# Substitutions in an antibody Fv against arsenate reductase

The target is arsenate reductase from Pseudomonadota.

Target sequence: MYILYGIKNCDSVKKARSWLDKHALAYQFHDFRVDGLDRELVQTFMIKGDWEVLLNKRSTSWRQLDDTQKTDLNAEKAAALLLANPTLVKRPVLDAGENFFIGFNAETYQTLL

Starting Fv, numbered sequentially along each chain: VH: QVQLVESGGGVVQPGRSLRLSCAASGFTISGYNMHWVRQAPGKGLEWVALIVYILNFKYYADSVKGRFTISRDNSKNTVYLQVNTLRAEDTALYYCARSEKPSRGKIKFQLEYWGQGTLVTVSS VL: QSVLTQPPSVSAAPGQMVTISCSGSSSNIGSRRVSWYQHLPGTAPKLLIYDNKKRPSGIPDRFSGSKSGTSVTLGITGLQTGDEADYYCGTTELFRLSAVFGGGTKLTVL

Backbone model:
């Protein structure tokens, strides 16, 4: 059972759900705005993923951060930013157990088959 | 070449404490997941604790949670296991082991390198 | 009790082949990569097989791994007296970030 994380109305999340459904891969959907993004989940993302990839620097939320929040980034700062601003998480995140994919890419998702 | 050498075991009474050490050579521990695994007499391997490569996140087996504490000192390239409130069932040979951090979205928790172990005997 | 079930012992003569099974469930072996460890008396455990069937450098090809459904199998051909050891399957509980081992199988080479 996979877990797909994101925000329900996000285009990339919709693409990922369509791809998983088309290939009959079972998953639970976790919506950050409904189901939350707590410290334990951020910790899991930090452990399994690459925090430099997790941070969505193309988001409006990123652009709205002040310069002190963006300088001298490290894992500790990144975890704090993600916890405070769920829209900074690059969407979707797919936890496929032994694979952990950040963002939707049909080529990388193909390795699940 | 990668080596892990455990020390600090011994014979102790129930309720007492020990600090186990795992000295690493041939690599720097700060970039790796470090584990403790134990084997009680006549029993199989039991995973005990993990200190993760990032932010020193720590995880414990339910059997030791609240009593054992894993830590690392990167300047000494050494992992520790503080074993408190020891019980007879904690008697075991304690191994240190290494696994790699995730790479390219792939999780790697296989224990690639192990030490020789240090014996803890809890006896009245 | 381990959630991964192995026979407590197996035996065979030098030069023969033996298999060691490890049975689990859909939530562990069925969905996770499995490793095998060799534990020779008086030594450190050693990784034999990872990712169900891959051998680390230095492990001879007479050691093999396979996976079918919720079970994995370690195969050892051309048995040598030095193969006499305990063998453990292992997997990860990824949502709890912990490792799980089978109960172990003692291989005797007669």
């Amino acid at each position: 059972m996979y877990i797909l994380y994101g925000i329900k109305n996000c285009d990339s999340v919709k693409k990922a759900r369509s791809w998983l459904d088309k290939h009959a891969l079972a998953y639970q959907f976790h919506d950050f705005r409904v189901d939350g993004l707590d410290r334990e989940l951020v910790q899991t993302f930090m452990i399994k993923g690459d925090w430099e990839v997790l941070l969505n620097k193309r988001s409006t939320s990123w652009r709205q951060l002040d310069d002190t929040q963006k300088t001298d980034l490290n894992a500790e700062k990144a975890a704090a930013l993600l916890l405070a601003n769920p829209t900074l998480v690059k969407r979707p995140v797919l936890d496929a157990g032994e694979n952990f994919f950040i963002g939707f890419n049909a080529e990388t998702y193909q390795t699940l088959l | 070449q990668v080596q892990l050498v455990e020390s600090g075991g011994g014979v102790v009474q129930p309720g007492r404490s020990l600090r186990l050490s795992c000295a690493a050579s041939g690599f720097t521990i700060s970039g790796y997941n470090m584990h403790w695994v134990r084997q009680a007499p006549g029993k199989g391997l039991e995973w005990v604790a993990l200190i993760v490569y990032i932010l020193n996140f720590k995880y414990y087996a339910d059997s030791v949670k609240g009593r054992f504490t894993i830590s690392r000192d990167n300047s000494k390239n050494t992992v520790y296991l503080q074993v408190n409130t020891l019980r007879a069932e904690d008697t075991a040979l304690y191994y240190c082991a290494r696994s790699e951090k995730p790479s390219r979205g792939k999780i790697k928790f296989q224990l690639e390198y192990w030490g020789q172990g240090t014996l803890v005997t809890v006896s009245s | 009790q381990s959630v991964l079930t192995q026979p407590p012992s197996v035996s065979a003569a030098p030069g023969q082949m033996v298999t060691i099974s490890c049975s689990g469930s859909s939530s562990n072996i069925g969905s996770r990569r499995v490793s095998w460890y060799q534990h020779l008396p008086g030594t450190a455990p050693k990784l034999l097989i990872y990712d169900n069937k891959k051998r680390p450098s230095g492990i001879p090809d007479r050691f093999s791994g396979s996976k079918s459904g919720t079970s994995v199998t370690l195969g050892i051909t051309g048995l040598q007296t030095g193969d006499e050891a305990d063998y453990y399957c292992g997997t990860t509980e990824l949502f709890r970030l912990s490792a799980v081992f089978g109960g172990g199988t003692k291989l005797t080479v007669l």

All structures and binding outcomes here are computed predictions, not laboratory measurements.

## Heavy Ile107Lys and light Arg33His

Problem: Heavy Ile107 in CDR-H3 rests against target Lys48 and Glu98, sharing a backbone hydrogen bond with the latter. Light Arg33 in CDR-L1 forms a salt bridge with that glutamate. Do Ile107Lys and Arg33His bring about stronger predicted binding?

Solution: No, predicted binding weakens sharply, and the variant cannot be placed reliably on the target. A new lysine might repel target Lys48, and histidine probably loses the salt bridge, but the two effects cannot be separated.

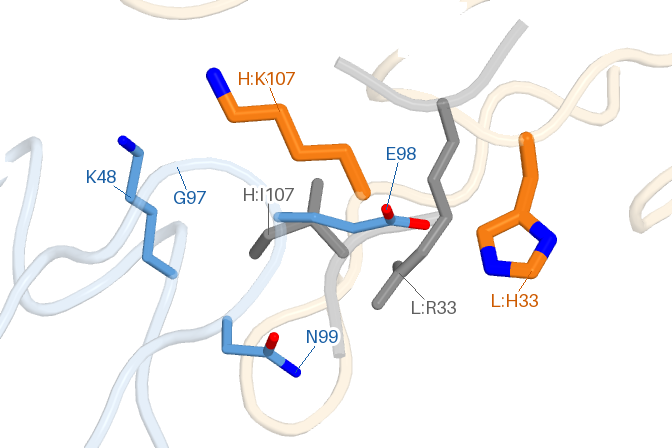
Heavy Ile107Lys and light Arg33His near target Lys48 and Glu98, with old side chains gray, new ones orange and target residues blue. In every panel, a dashed line is a polar contact in that particular model; the text counts only contacts that most of the models share.

## Light Leu94Gln

Problem: Light Leu94 in CDR-L3 lies against target Gly97. How would Leu94Gln change engagement with the target?

Solution: It greatly weakens predicted engagement, leaving no dependable bound structure. A polar amide may be poorly suited to lying over glycine, which has no side chain to satisfy its hydrogen bonds.

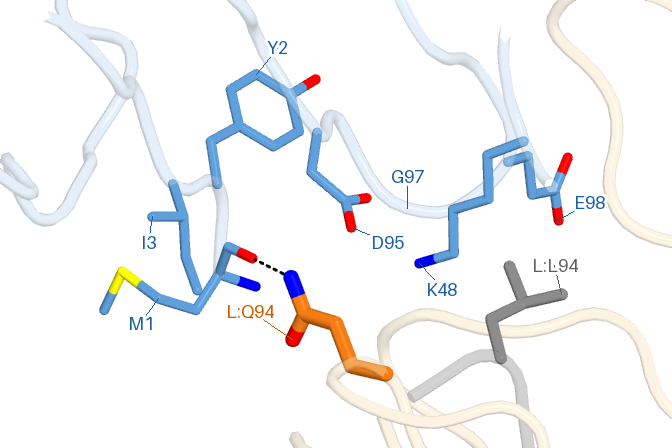
Light Leu94Gln near target Lys48, Gly97 and Glu98.

## Heavy Leu55Thr and heavy Gly105Asp

Problem: Heavy Leu55 in CDR-H2 touches target Ala75 and Glu76 on a helix, while heavy Gly105 in CDR-H3 pairs backbones with target Phe100 on a strand. Would a variant with Leu55Thr and Gly105Asp outcompete the parent sequence?

Solution: No, it is predicted to lose badly, and its position on the target is uncertain. Threonine offers less nonpolar surface, and aspartate could strain the backbone pairing; either might be responsible.

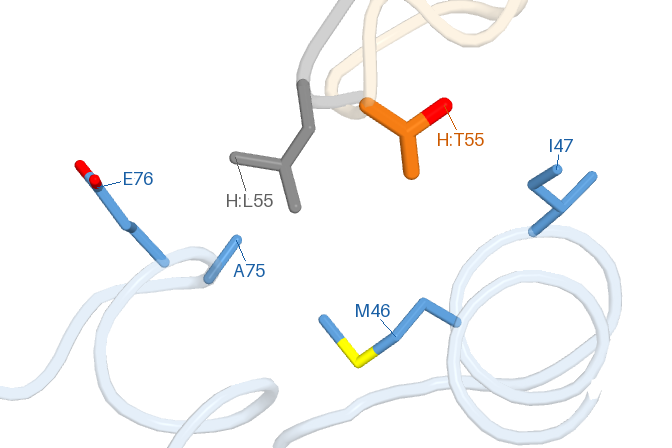
Heavy Leu55Thr, overlaid on the parent pose, near target Ala75 and Glu76.

## Light Arg33Ser

Problem: Light Arg33 holds target Glu98 through packing, a salt bridge and a backbone hydrogen bond. Does Arg33Ser strengthen predicted binding?

Solution: No, predicted binding is much weaker, with no reliable complex. In this parent sequence, the hold on target Glu98 seems to depend on arginine's charge or reach.

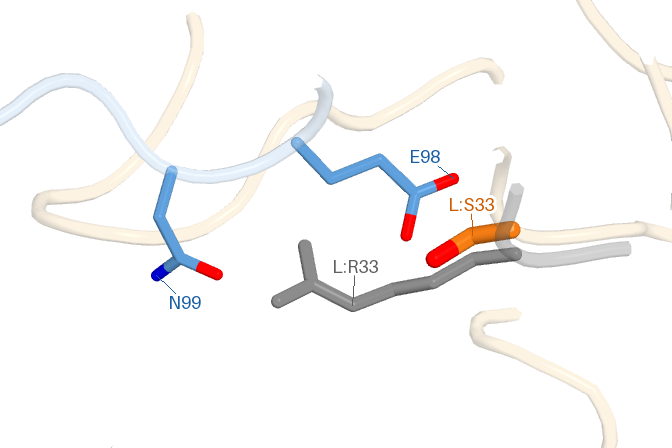
Light Arg33Ser, overlaid on the parent pose, near target Glu98 and Asn99.

## Light Leu94Pro

Problem: How would Leu94Pro, replacing the light-chain leucine that covers target Gly97, change engagement?

Solution: It strengthens predicted engagement, and this variant becomes the parent sequence. Proline only grazes target Lys48 and Gly97, so contacts do not explain the gain. Its ring may steady CDR-L3 in a useful shape without adding a polar group.

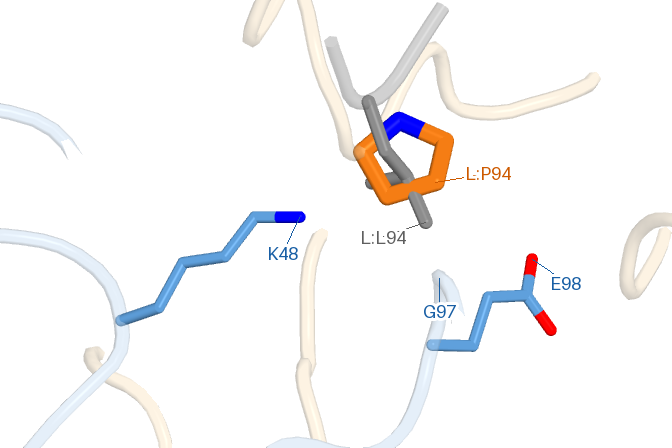
Light Leu94Pro beside target Lys48, Gly97 and Glu98.

## Heavy Phe57Trp and heavy Ile107Leu

Problem: Heavy Phe57 in CDR-H2 leans on target Gln43 and Ile47, and heavy Ile107 on target Lys48 and Glu98. Would a variant with Phe57Trp and Ile107Leu outcompete the parent sequence?

Solution: Plausibly not; the predictions look evenly matched, so neither substitution is kept. Tryptophan additionally reaches target Met46 and Ala79, and leucine reaches target Phe100. The binder shifts, with light Glu93 gaining a salt bridge to target Lys48 and light Arg33 losing its bridge to target Glu98. Gains and losses may cancel.

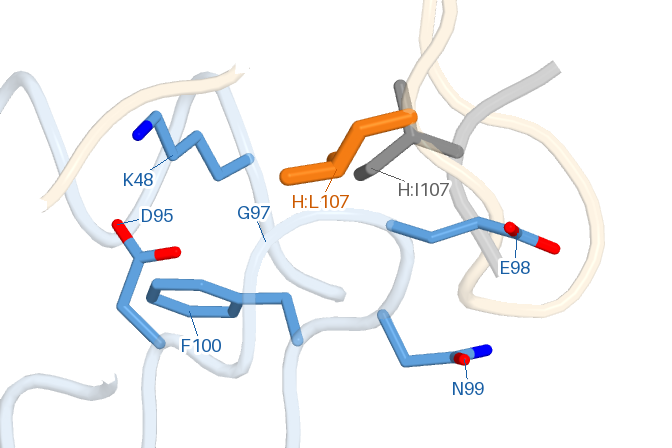
Heavy Ile107Leu near target Lys48, Glu98 and Phe100.

## Heavy Leu55Glu and heavy Phe57Leu

Problem: Heavy Leu55 contacts target Ala75 and Glu76, and heavy Phe57 contacts target Gln43 and Ile47. Do Leu55Glu and Phe57Leu yield stronger predicted binding?

Solution: No, predicted binding falls steeply, and no trustworthy arrangement emerges. Repulsion from target Glu76, loss of the aromatic ring over target Ile47, or both could explain it.

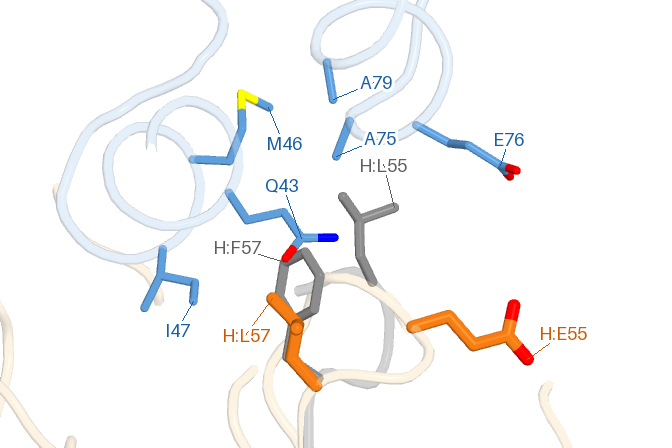
Heavy Leu55Glu and Phe57Leu near target Gln43, Ile47, Ala75 and Glu76.

## Heavy Ile107Phe

Problem: Heavy Ile107 sits against target Lys48 and Glu98. How would Ile107Phe alter engagement?

Solution: It leaves predicted engagement about the same, and the parent sequence stays. Phenylalanine keeps both contacts and the backbone hydrogen bond to target Glu98, suggesting that this site accepts nonpolar side chains of different sizes.

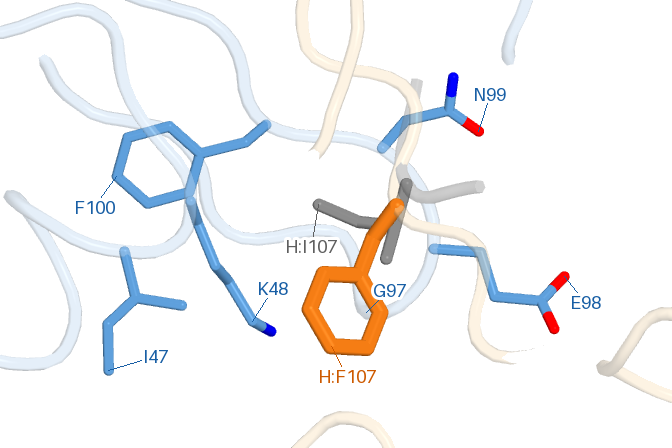
Heavy Ile107Phe near target Ile47, Lys48 and Glu98.

## Heavy Ile107Phe and light Arg32Tyr

Problem: Heavy Ile107 still meets target Lys48 and Glu98, while light Arg32 in CDR-L1 now only brushes that glutamate. Would a variant with Ile107Phe and Arg32Tyr outcompete the parent sequence?

Solution: Yes, it is predicted to, and both substitutions are carried forward. Tyrosine lies against target Gly97 and Glu98, while phenylalanine keeps its backbone bond and its packing on target Lys48. Since Ile107Phe alone is neutral, tyrosine probably supplies the gain, at least in this pairing. Its flat ring may cover the glycine-containing loop better than flexible arginine does.

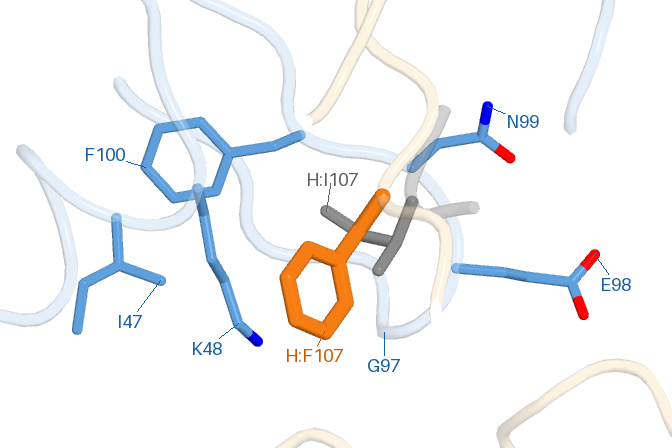
Heavy Ile107Phe beside target Lys48, Gly97 and Glu98.

## Heavy Leu55Ile and light Phe95Ala

Problem: Heavy Leu55 touches target Ala75 and Glu76, and light Phe95 in CDR-L3 covers target Ile3, Asp95 and Gly97. Do Leu55Ile and Phe95Ala tighten predicted binding?

Solution: No, predicted binding weakens greatly, and the new contacts cannot be determined. Alanine removes a broad nonpolar surface, while isoleucine branches nearer the backbone and may fit the helix poorly. Either could contribute.

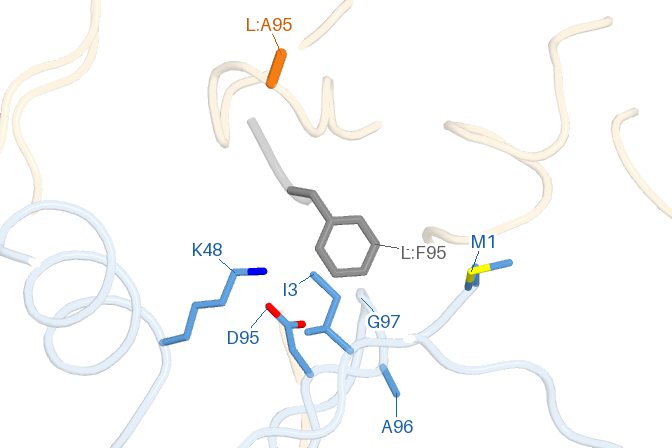
Light Phe95Ala, overlaid on the parent pose, near target Ile3, Asp95 and Gly97.

## Heavy Phe57Ile and heavy Pro102Val

Problem: Heavy Phe57 rests on target Gln43 and Ile47, and heavy Pro102 in CDR-H3 on target Lys48. How would Phe57Ile with Pro102Val change engagement?

Solution: The pair severely weakens predicted engagement. Both positions keep their partners, and valine adds target Ile47, but heavy Tyr53 loses its hydrogen bonds to the backbone of target Met46 and Ile47. Altered packing or loop shape may displace that tyrosine.

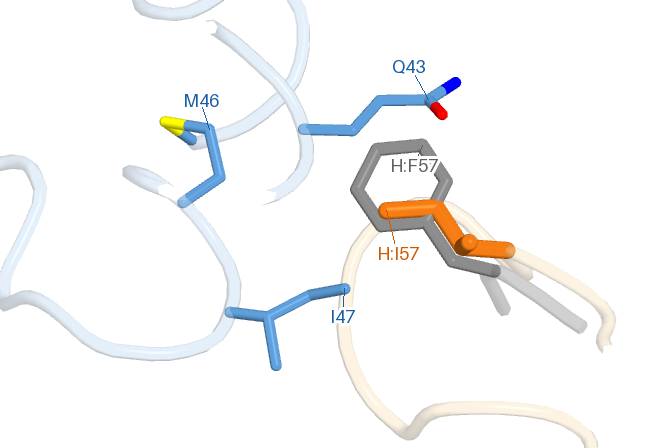
Heavy Phe57Ile near target Gln43, Met46 and Ile47.

## Heavy Arg104Lys and light Arg33Ser

Problem: Heavy Arg104 in CDR-H3 has no lasting target contact, whereas light Arg33 makes hydrogen bonds and a salt bridge with target Glu98. Would a variant with Arg104Lys and Arg33Ser outcompete the parent sequence?

Solution: Yes, the prediction favors it, and it becomes the parent sequence. Serine hydrogen-bonds to target Glu98 through both backbone and hydroxyl. Heavy Lys104 remains unengaged, but heavy Lys106 gains a hydrogen bond to target Asn99, and heavy Lys108 settles against target Glu98.

Arg33Ser is damaging in the starting sequence, so context seems to matter. Arg104Lys or the substitutions kept earlier may let CDR-H3 supply the positive charge that light Arg33 provided.

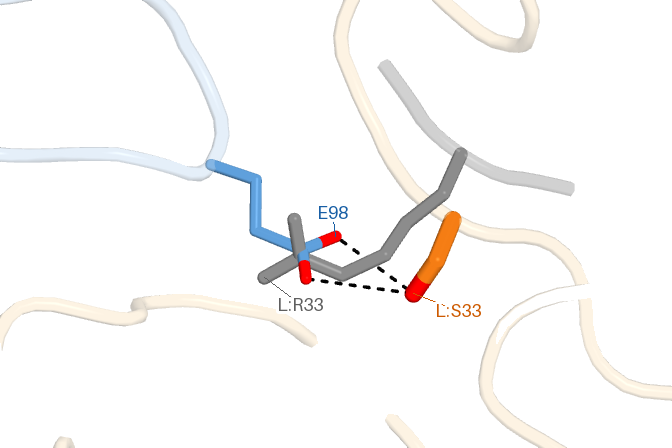
Light Arg33Ser beside target Glu98.

## Heavy Phe107Asn and light Ser33Tyr

Problem: Heavy Phe107 now presses on target Ile47 and Lys48, and light Ser33 hydrogen-bonds to target Glu98. Do Phe107Asn and Ser33Tyr bring about stronger predicted binding?

Solution: No, predicted binding is far weaker, with no well-defined complex. Asparagine gives up nonpolar packing and tyrosine may crowd the glutamate, though neither is tested alone.

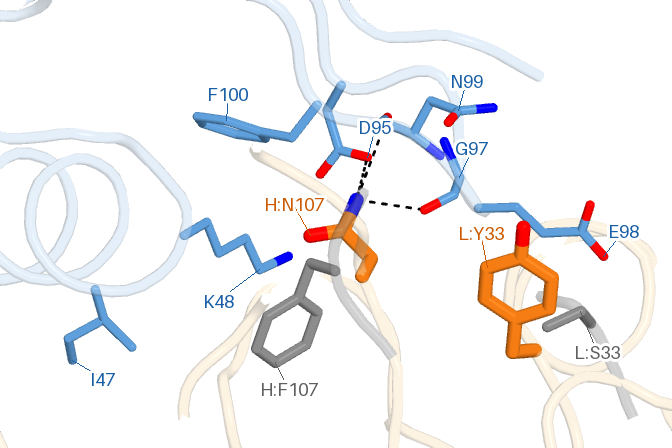
Heavy Phe107Asn and light Ser33Tyr near target Ile47, Lys48 and Glu98.

## Heavy Tyr53Thr

Problem: Heavy Tyr53 in CDR-H2 touches target Ile47 and hydrogen-bonds to the backbone of target Met46, Ile47 and Gly49, where a helix ends. How would Tyr53Thr affect engagement?

Solution: It sharply weakens predicted engagement. Threonine makes no persistent contact, and heavy Ile54, Tyr59 and Pro102 each lose one, although others form elsewhere. Threonine also has a hydroxyl but is probably too short to reach the helix end.

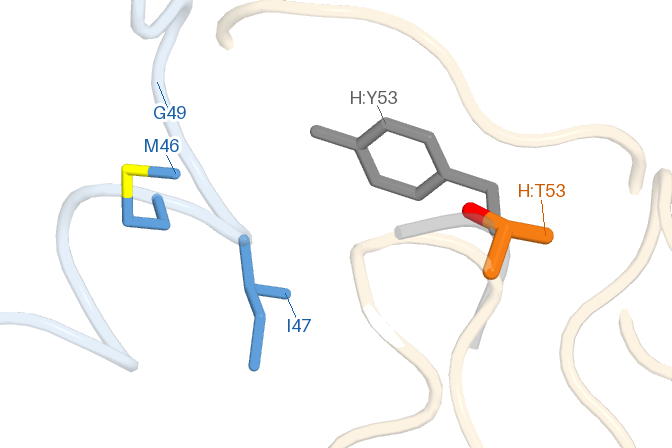
Heavy Tyr53Thr near target Met46, Ile47 and Gly49.

## Light Ser31Leu and light Glu93Ala

Problem: Light Ser31 in CDR-L1 shares a backbone hydrogen bond with target Glu98, while light Glu93 in CDR-L3 has no regular target partner. Would a variant with Ser31Leu and Glu93Ala outcompete the parent sequence?

Solution: Plausibly not; they are predicted to be about even, and the parent sequence is retained. Leucine keeps the backbone bond and adds contact with target Tyr2, while alanine stays unengaged. Side-chain identity may matter little at these positions.

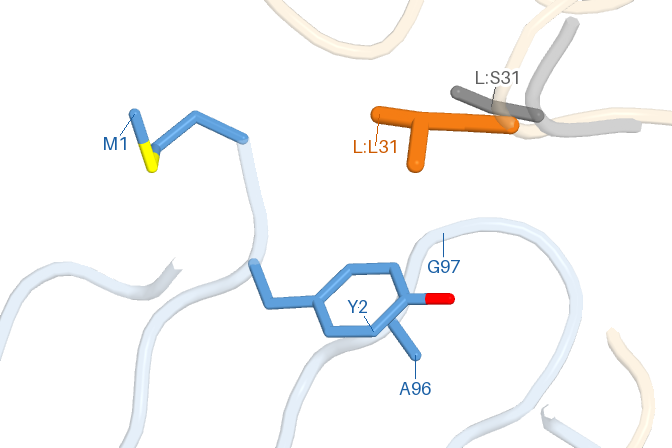
Light Ser31Leu near target Tyr2 and Gly97.

## Heavy Ile54Pro and heavy Phe107Ile

Problem: Heavy Ile54 in CDR-H2 nestles among target Met46, Ile47 and Ala75, and heavy Phe107 meets target Ile47 and Lys48. Do Ile54Pro and Phe107Ile strengthen predicted binding?

Solution: No, predicted binding drops heavily, without a credible bound structure. Proline is the likelier cause, since it could distort CDR-H2 and isoleucine serves at heavy 107 in earlier parents, but this variant does not isolate it.

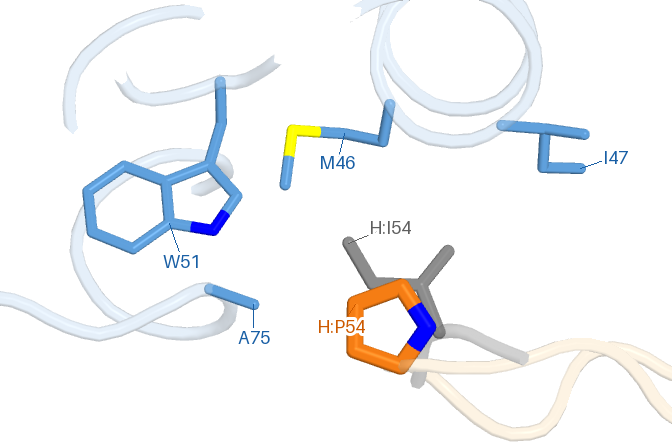
Heavy Ile54Pro, overlaid on the parent pose, near target Met46, Ile47 and Ala75.

## Light Ser33Phe

Problem: Light Ser33 hydrogen-bonds to target Glu98. How would Ser33Phe change engagement?

Solution: It greatly weakens predicted engagement. Phenylalanine touches the glutamate without hydrogen bonding. Light Asn52 and Lys67 take up polar contacts with it, but heavy Tyr53 loses its bonds to target Met46 and Ile47. The bulky ring probably suits the carboxylate poorly and pushes the binder out of alignment.

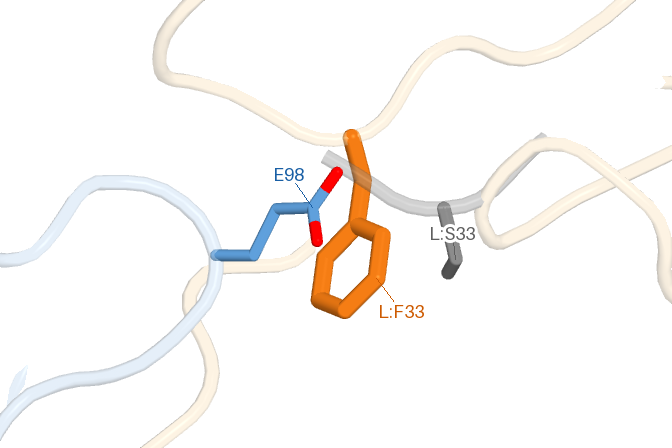
Light Ser33Phe beside target Glu98.

## What this target wants from a binder

The best design carries heavy Arg104Lys and Ile107Phe with light Arg32Tyr, Arg33Ser and Leu94Pro. It is predicted to bind far better than the start, with a confidently modelled interface.

Final sequence: VH: QVQLVESGGGVVQPGRSLRLSCAASGFTISGYNMHWVRQAPGKGLEWVALIVYILNFKYYADSVKGRFTISRDNSKNTVYLQVNTLRAEDTALYYCARSEKPSKGKFKFQLEYWGQGTLVTVSS VL: QSVLTQPPSVSAAPGQMVTISCSGSSSNIGSYSVSWYQHLPGTAPKLLIYDNKKRPSGIPDRFSGSKSGTSVTLGITGLQTGDEADYYCGTTEPFRLSAVFGGGTKLTVL

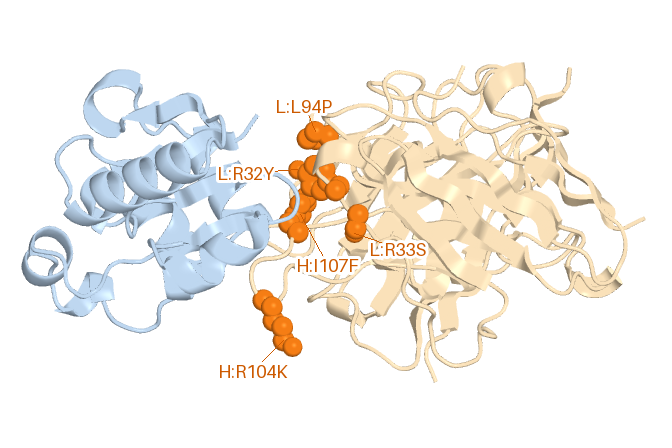
The final complex, with the target pale blue, the binder pale orange and side chains that differ from the start as orange spheres.

Around target Ile47 and Ala75, the predictions favor a nonpolar and aromatic CDR-H2 surface built from heavy Val52, Ile54, Leu55, Phe57 and Tyr59. Heavy Tyr53 appears to need its full length to bond with the helix end. Nearby, heavy 107 suits a sizeable nonpolar side chain against target Lys48.

Around target Gly97 and Glu98, they favor an aromatic ring at light 32, proline at light 94 and a hydrogen-bond donor at light 33. Serine serves there in the final context, where heavy Lys108 provides the salt bridge, but not in the starting one. Heavy Gly105, heavy Phe107 and light Ser31 add backbone bonds to target Glu98 or Phe100.

The predictions argue most directly against threonine at heavy 53, phenylalanine at light 33 and glutamine at light 94. Paired substitutions also caution, less conclusively, against polar residues at heavy 107, proline at heavy 54, smaller side chains at heavy 57 or light 95, and replacing heavy Leu55, Pro102 or Gly105.